# Changing a nanobody against [ribosomal protein bS18]-alanine N-acetyltransferase

The target was [ribosomal protein bS18]-alanine N-acetyltransferase from a Mollicutes bacterium.

Target sequence: MIREVNSDDIIAIQELIKELDSNVQIDINNDPFTHYYLFYEDSEIKGFISYAIIYERCELNYILVKSKYRHQGIASKLIEHMIKYCYNSNCVNITLEVNENNNRAITLYRKYGFKEIAIRKNYYGTEHGILMERVLNRE

Starting nanobody, numbered sequentially rather than by an antibody scheme: QVQLQESGGGLVQPGGSLRLSCAASGSIIIFRYMGWYRQPPGKQREWVATITDDGKTFYADSVKGRFAISRDNAKNTVYLQMNDLKPEDTAVYYCNARYFRIESWGQGTQVTVSS

In silico complex, binder last:
């Protein structure tokens, strides 16, 4: 199940983030705009999503799944949760940056209606970031 | 990586005003959110104000009505006008720029409100 992060979850989530991006620290009290949700099952945190909603726009910060639980639809469920939350929050779009070499993530985002709209040179050091956007239509 | 530099801090009496500036080394248009945070003595850093790239502004309750954030994209600068200053506003003030999970922080400028 997907639930909101609380203070008791911080150590576990920071360990998960360090596995994938060792230069990032999470502070759930840093700002009023950022939402933090985790995937919890079998008494274990298996995945994590973080996104910010400021006015009408959503920006995906992180979507992470423990390596041993990948390919089991957890990332898909986290994305579906974010899209539903953004729709109910009257967002007009969701945007994200993804490493140009992360073909599995790019394929997953395209499945959920994200389209490439720009390339951000060296966003990931020597590798480029691809800016992707899903427009939220209410028609 | 954008470099941020704050200026305009100083010593002011209660009820006084200061205007902080945050100059960026590059275009601030690409940062969708710019803002100010402050760290009071012995406390954790706290959010003060945010301005979006299309000019919407948001404030912490403790400063609402007294502080005003603005931006000048041509000068790559964000401002914080602080009016009716109180001793509780004493802190190091930090400028922040955000684009997704990437944040840039300035070095801070000291504001002291004291008789």
């Amino acid at each position: 199940m997907i639930r909101e992060v609380n203070s008791d979850d911080i150590i576990a989530i920071q360990e998960l983030i360090k596995e994938l991006d060792s230069n990032v620290q999470i502070d759930i009290n840093n700002d009023p705009f950022t939402h933090y949700y985790l995937f919890y099952e079998d008494s274990e945190i298996k995945g994590f999503i973080s996104y910010a909603i400021i006015y009408e726009r959503c920006e995906l910060n992180y979507i992470l799944v423990k390596s041993k639980y990948r390919h089991q639809g957890i990332a898909s469920k986290l994305i579906e949760h974010m899209i539903k939350y953004c729709y109910n929050s009257n967002c007009v779009n969701i945007t994200l940056e993804v490493n140009e070499n992360n073909n599995r993530a790019i394929t997953l985002y395209r499945k959920y209606g994200f389209k490439e709209i720009a390339i951000r040179k060296n966003y990931y050091g020597t590798e480029h970031g691809i800016l992707m956007e899903r427009v939220l239509n209410r028609e | 990586q954008v470099q941020l530099q704050e200026s305009g801090g100083g010593l002011v009496q209660p009820g006084g005003s200061l205007r902080l500036s945050c100059a960026a080394s590059g275009s601030i248009i690409i940062f969708r959110y710019m803002g100010w945070y402050r760290q009071p003595p012995g406390k954790q850093r706290e959010w003060v104000a945010t301005i979006t790239d299309d000019g919407k502004t948001f404030y912490a309750d403790s400063v609402k009505g007294r502080f005003a954030i603005s931006r000048d994209n041509a000068k790559n600068t964000v401002y914080l006008q602080m009016n009716d200053l109180k001793p509780e506003d004493t802190a190091v003030y930090y400028c922040n720029a955000r684009y997704f999970r990437i944040e840039s922080w300035g070095q801070g400028t000291q504001v002291t409100v004291s008789s």

All structures and binding effects described here were predicted by computation, not measured in experiments.

## Step 1: Y99N

Changing the starting nanobody by Y99N, in CDR3, was computed to be unfavorable. Binder Tyr99 had hydrogen-bonded to target Glu97 and Arg120 while resting against both and against target Tyr123. The asparagine variant could not be placed reliably, so its contacts were unknown, though the shorter side chain plausibly lacked the ring's reach and surface. The starting sequence remained the working design.

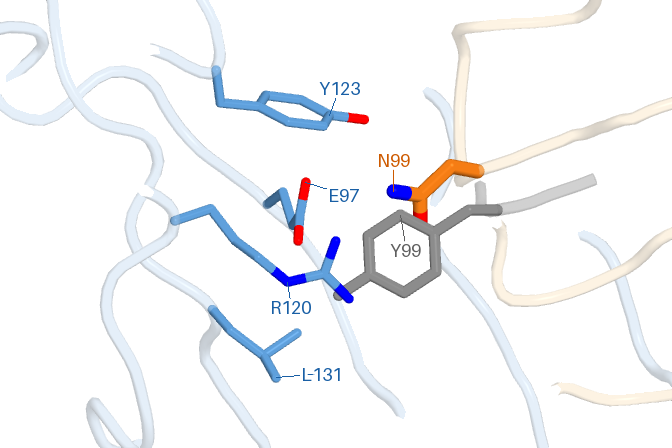
Y99N near target Glu97, Arg120 and Tyr123, with the old side chain in gray, the new one in orange and target residues in blue. In every panel, a dashed line is a polar contact in that particular model; only those that persist from model to model count as bonds in the text.

## Step 2: Y33R, F100Y and R101N

Together, Y33R in CDR1 and F100Y and R101N in CDR3 were predicted to be very helpful, and all three entered the working design.

Binder Tyr33 had lain against target Ile54 and Glu59. Its arginine replacement touched target Phe33 and Ile54, hydrogen-bonded to Thr34 and formed a salt bridge with Asp31, which binder Arg98 gave up. Binder Tyr100 kept the phenylalanine's place on target strand residues Glu59, Thr95, Leu96, Glu97 and Leu131, exchanging a backbone hydrogen bond to Glu59 for a bond to Thr95. At binder position 101, asparagine stayed against target Tyr62, but the hydrogen bonds moved from target Asn61 and Tyr124 to Tyr62 and Tyr123. With so much shifting at once, no single change could be credited.

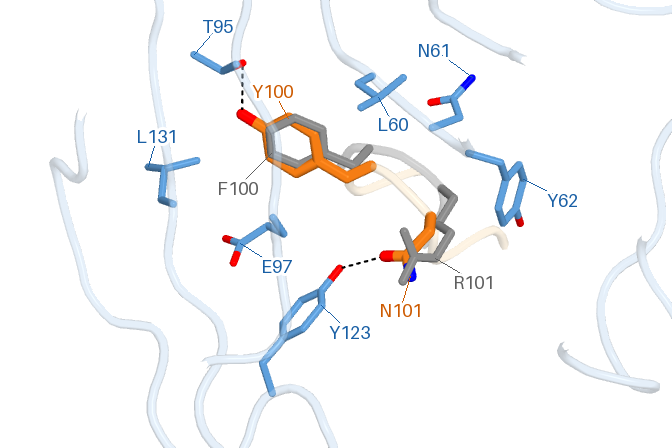
F100Y and R101N among target Asn61, Tyr62, Thr95, Glu97 and Tyr123.

## Step 3: F58L

The CDR2 change F58L was computed to be favorable and was carried forward. Leucine touched the same target residues as phenylalanine had: Phe33, Ile54 and Tyr55. Nearby, binder Asp54 gained a salt bridge with target Arg57, and binder Thr57 a backbone hydrogen bond to target Tyr55. A smaller nonpolar side chain may have let the loop settle better while still covering this hydrophobic patch.

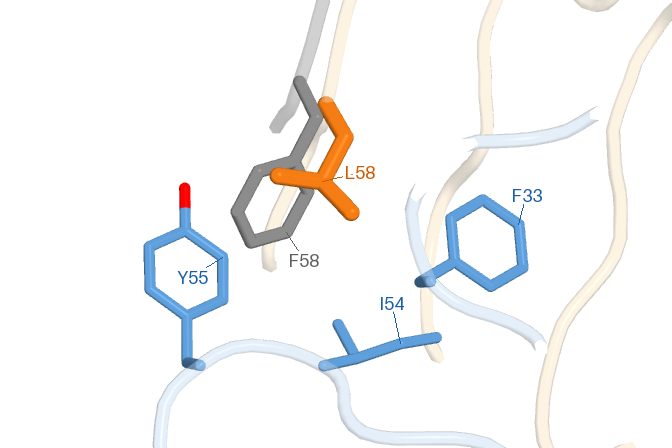
F58L beside target Phe33, Ile54 and Tyr55.

## Step 4: K56R, R98K and Y99H

Combining K56R in CDR2 with R98K and Y99H in CDR3 was predicted to be harmless but brought no clear gain, so the working design stood. Binder Arg56, like the lysine, touched target Tyr55 and paired with Glu56. Binder Lys98 only grazed target Asn61, to which the arginine had hydrogen-bonded. Binder His99 retained hydrogen bonds to target Glu97 and Arg120 and contact with Tyr123, suggesting that another polar ring could serve, although opposing effects might have cancelled.

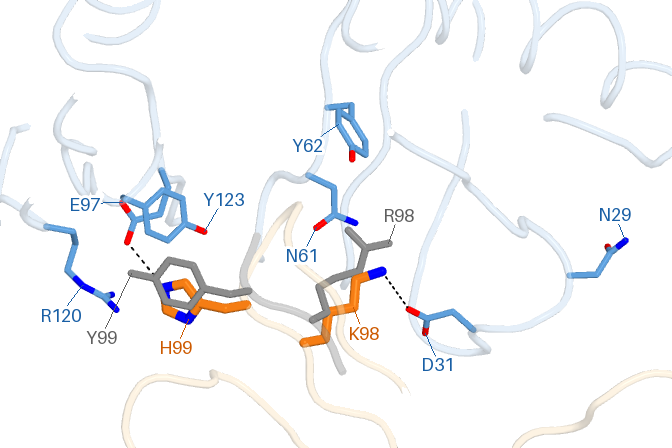
Y99H and R98K with target Asn61, Glu97, Arg120 and Tyr123.

## Step 5: Y100L

Y100L in CDR3 was computed to be strongly unfavorable and was dropped. Binder Tyr100 had spread across target Glu59, Thr95, Leu96, Glu97 and Leu131, whereas leucine reached only Leu96 and Glu97 and made no hydrogen bond to Thr95. Binder Trp105 also lost its contacts with target Asp27 and Asn29. Hydrophobicity alone apparently could not replace a broad ring on these strands.

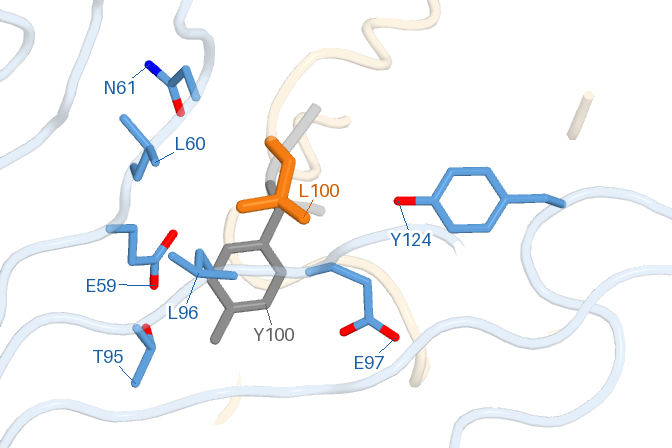
Y100L against target Glu59, Thr95, Leu96 and Glu97.

## Step 6: Y100P

A very harmful effect was predicted for Y100P, leaving the working design unchanged. Of the tyrosine's target partners, proline kept only Leu96 and Glu97, and the salt bridge between binder Arg32 and target Glu59 disappeared. Proline's compact ring offered little reach, and its constrained backbone may also have distorted CDR3.

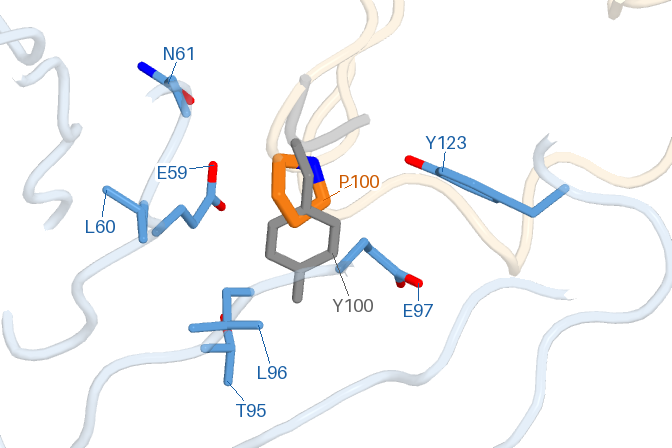
Y100P near target Glu59, Thr95, Leu96 and Glu97.

## Step 7: I29W, R33K and Y100W

I29W and R33K in CDR1, made with Y100W in CDR3, were computed to be roughly neutral and were not adopted. Binder Trp29 touched target Arg120 and Lys121, where isoleucine had touched Tyr123. In the working design, binder Arg33 by now paired with target Glu59 and touched Phe33; lysine did both and also reached target Ile54. Binder Trp100 reproduced the tyrosine's contacts, including the hydrogen bond to target Thr95, consistent with a preference for a large aromatic side chain bearing a polar group.

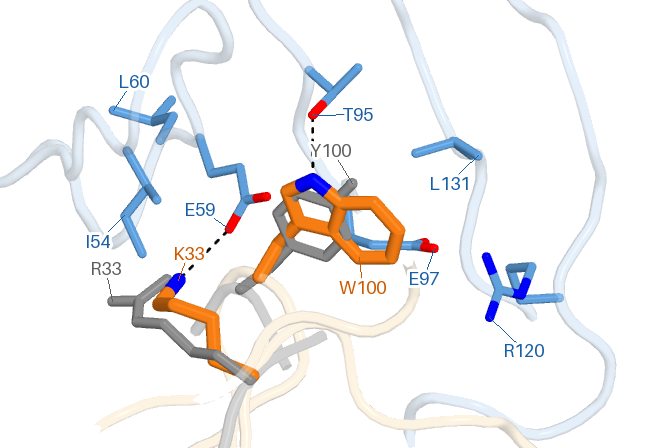
Y100W and R33K with target Ile54, Glu59, Thr95, Glu97 and Leu131.

## Step 8: I29T

The single CDR1 change I29T was predicted to be very harmful and was discarded. Binder Ile29 had leaned on target Tyr123, but threonine found no lasting partner, and binder Trp105 came away from target Asp27 and Asn29. Since tryptophan had been tolerated here alongside other changes, nonpolar bulk may have helped support the binding arrangement.

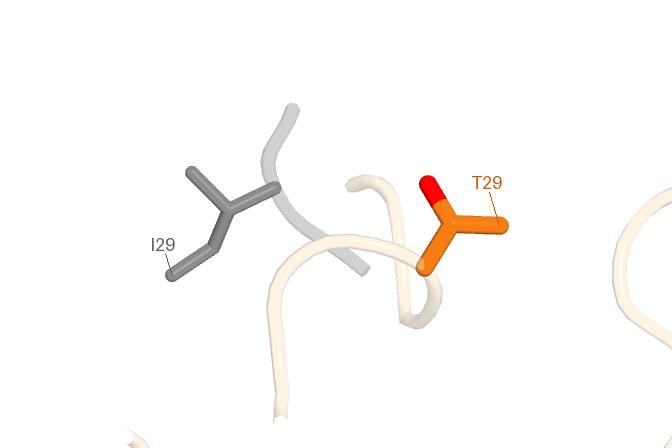
I29T, with the old binder laid onto the new pose and no target residue close enough to draw.

## Step 9: R33N

R33N in CDR1 was predicted to be helpful and joined the working design. Binder Arg33 had touched target Phe33 and formed a salt bridge with Glu59. Asparagine instead lay against target Ile54 and hydrogen-bonded to Glu59, while binder Asn101 lost a hydrogen bond to target Tyr124. These contacts did not clearly explain the gain. A short neutral side chain may have been less costly to bury and immobilize than a long charged one.

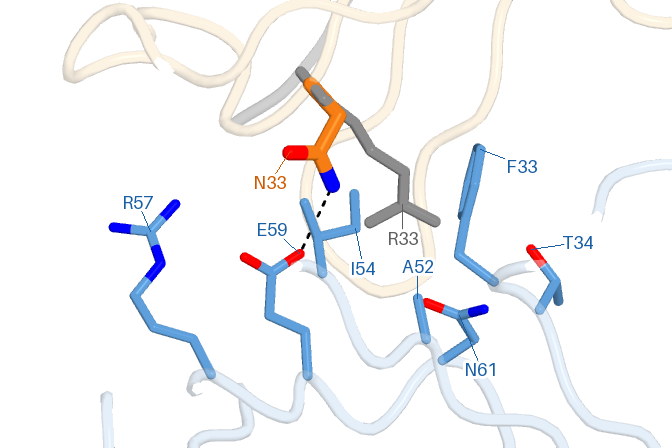
R33N surrounded by target Phe33, Ile54, Arg57 and Glu59.

## Step 10: K56R

On its own, K56R was computed to be about neutral, and lysine stayed in the working design. Both side chains at this CDR2 position touched target Tyr55 and formed a salt bridge with Glu56, although arginine also came near the like charge of target Arg57. Either positive residue seemed adequate.

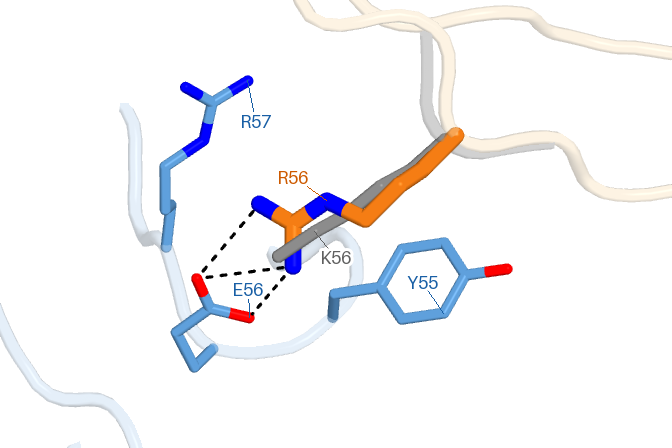
K56R next to target Tyr55, Glu56 and Arg57.

## Step 11: L58E

L58E in CDR2 was computed to be highly unfavorable and was not kept. Binder Leu58 had covered target Phe33, Ile54 and Tyr55, whereas the glutamate variant yielded no trustworthy arrangement of the complex. A likely reason was the cost of stripping water from a carboxylate to set it against a hydrophobic patch.

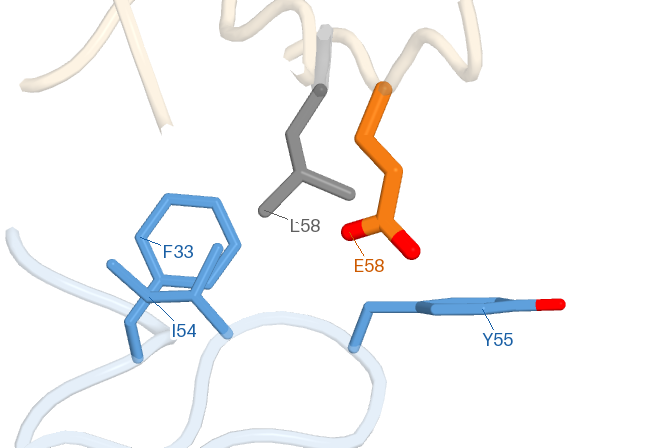
L58E with target Phe33, Ile54 and Tyr55.

## Step 12: R32Y

The prediction for R32Y in CDR1 was strongly unfavorable, so arginine remained. Binder Arg32 had formed a salt bridge with target Glu59 despite lying near the positive target Arg57. Tyrosine made no persistent contact. Binder Asn33 also lost target Ile54, and binder Tyr37 lost target Asp31, suggesting that the charge pair had helped steady other parts of the interface.

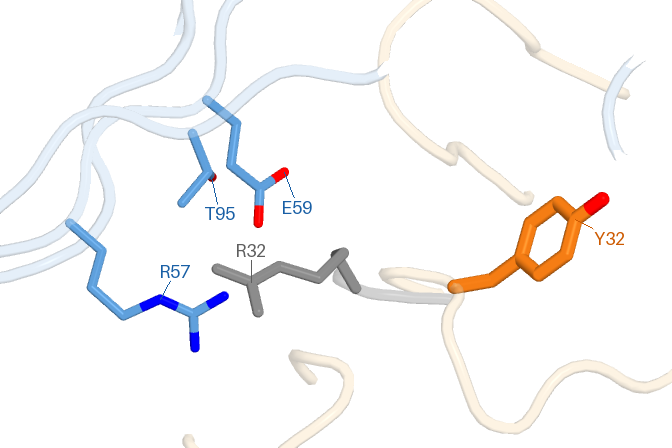
R32Y near target Arg57, Glu59 and Thr95.

## Step 13: R98M

R98M in CDR3 was predicted to be harmful and was set aside. Methionine rested against target Asn61 just as arginine had, and binder Asn101 even regained its hydrogen bond to target Tyr124, so the contacts did not account for the result. Lysine's earlier tolerance, in combination, hinted that positive charge or polarity mattered here.

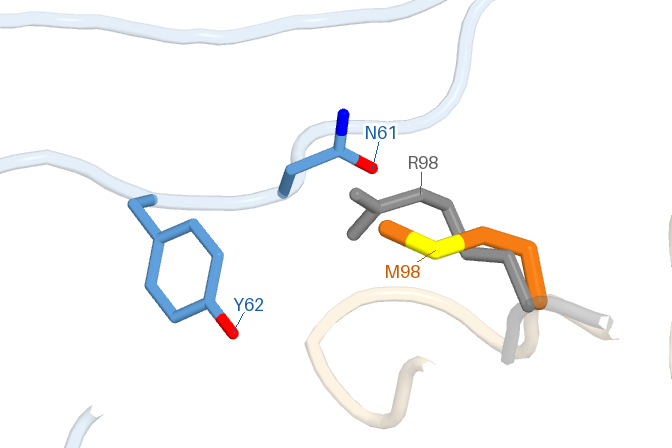
R98M beside target Asn61 and Tyr62.

## Step 14: D53K, D54N and Y100F

D53K and D54N in CDR2, together with Y100F in CDR3, were computed to be very unfavorable, and none was retained. Binder Asp53 and Asp54 had both formed salt bridges with target Arg57, and binder Tyr100 had hydrogen-bonded to target Thr95. The variant's position on the target was too uncertain to assign contacts. Turning an acidic loop positive beside an arginine was a plausible cause, particularly as the starting nanobody had accommodated Phe100, but the changes were not separated.

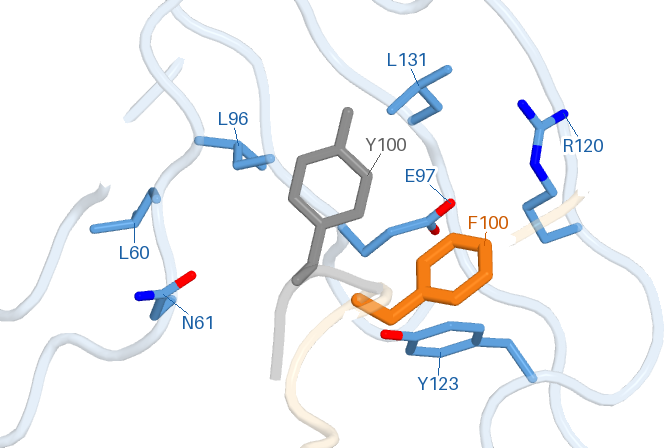
Y100F, with the variant laid onto the earlier design's pose, near target Leu96, Glu97 and Leu131.

## Step 15: L58I

L58I was predicted to be harmless, with no clear benefit, and the working design kept leucine. Isoleucine at this CDR2 position touched target Phe33 but gave up the leucine's contacts with target Ile54 and Tyr55. Moderate size and nonpolar character therefore seemed to matter more than covering the whole patch.

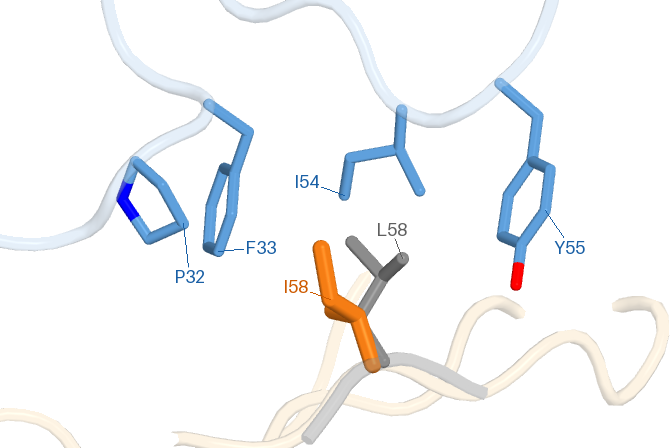
L58I beside target Pro32, Phe33, Ile54 and Tyr55.

## Step 16: Y100Q

The CDR3 change Y100Q was computed to be strongly unfavorable and was dropped. Glutamine touched target Glu59, Leu96 and Glu97 and made backbone-mediated hydrogen bonds with both glutamates, but missed the tyrosine's other partners, Thr95 and Leu131. Binder Arg98 gained a salt bridge with target Asp31, while binder Asn33 and Tyr37 lost hydrogen bonds to the target. The new polar contacts apparently could not make up for the missing ring.

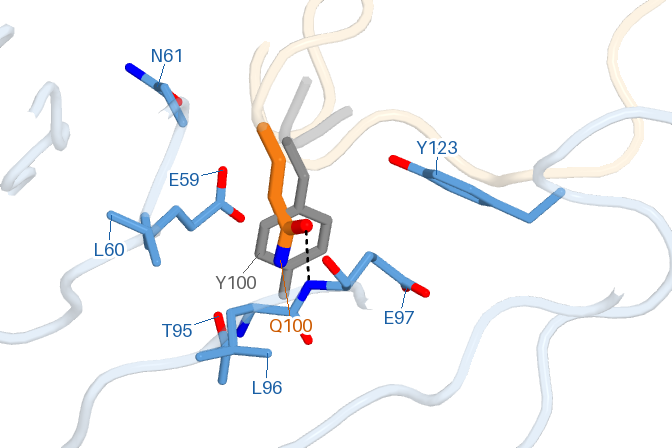
Y100Q among target Glu59, Thr95, Leu96 and Glu97.

## Step 17: Y99A

Y99A in CDR3 was predicted to be very harmful, so tyrosine stayed. Alanine preserved only the backbone hydrogen bond to target Tyr123, losing the ring's packing and the bonds to target Glu97 and Arg120. Farther away, binder Asn33 lost its bond to target Glu59, and binder Leu58 left target Phe33. Taken with the asparagine and histidine variants, this suggested a need for a ring capable of hydrogen bonding.

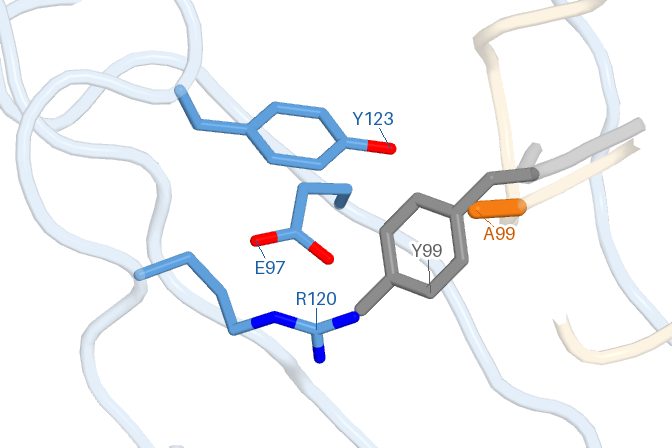
Y99A facing target Glu97, Arg120 and Tyr123.

## The resulting design

The best design overall was the working design from step 9. It differed from the start by Y33N, F58L, F100Y and R101N, a combination computed to be strongly favorable, and its interface was modelled with confidence.

Final sequence: QVQLQESGGGLVQPGGSLRLSCAASGSIIIFRNMGWYRQPPGKQREWVATITDDGKTLYADSVKGRFAISRDNAKNTVYLQMNDLKPEDTAVYYCNARYYNIESWGQGTQVTVSS

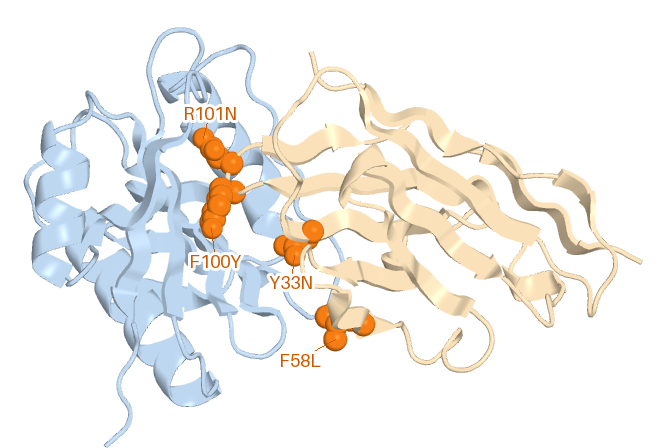
The whole final complex, with the target in pale blue, the binder in pale orange and the side chains that differ from the start as orange spheres.

## What this target wants from a binder

In CDR3, the predictions favored neighboring aromatic residues with polar groups. Binder position 100 did best with tyrosine, which spanned target Glu59, Thr95, Leu96, Glu97 and Leu131. Position 99 favored tyrosine against target Glu97, Arg120 and Tyr123. Tryptophan at 100 and histidine at 99 appeared tolerable, though each was tried only in combination. Binder Arg98 was preferred to methionine, while the individual contribution of binder Asn101 remained unresolved.

In CDR2, they favored leucine or isoleucine at 58, beside target Phe33. Lysine and arginine at 56 both suited target Glu56, and the aspartates at 53 and 54 probably deserved keeping opposite target Arg57. In CDR1, binder Arg32 and Asn33 were the preferred partners for target Glu59. Nonpolar bulk at binder position 29 also seemed worth preserving, although it was not among the final contacts.

The predictions argued against nonaromatic residues at binder positions 99 and 100, glutamate at 58, tyrosine at 32, threonine at 29 and, less certainly, replacing the acidic pair at 53 and 54.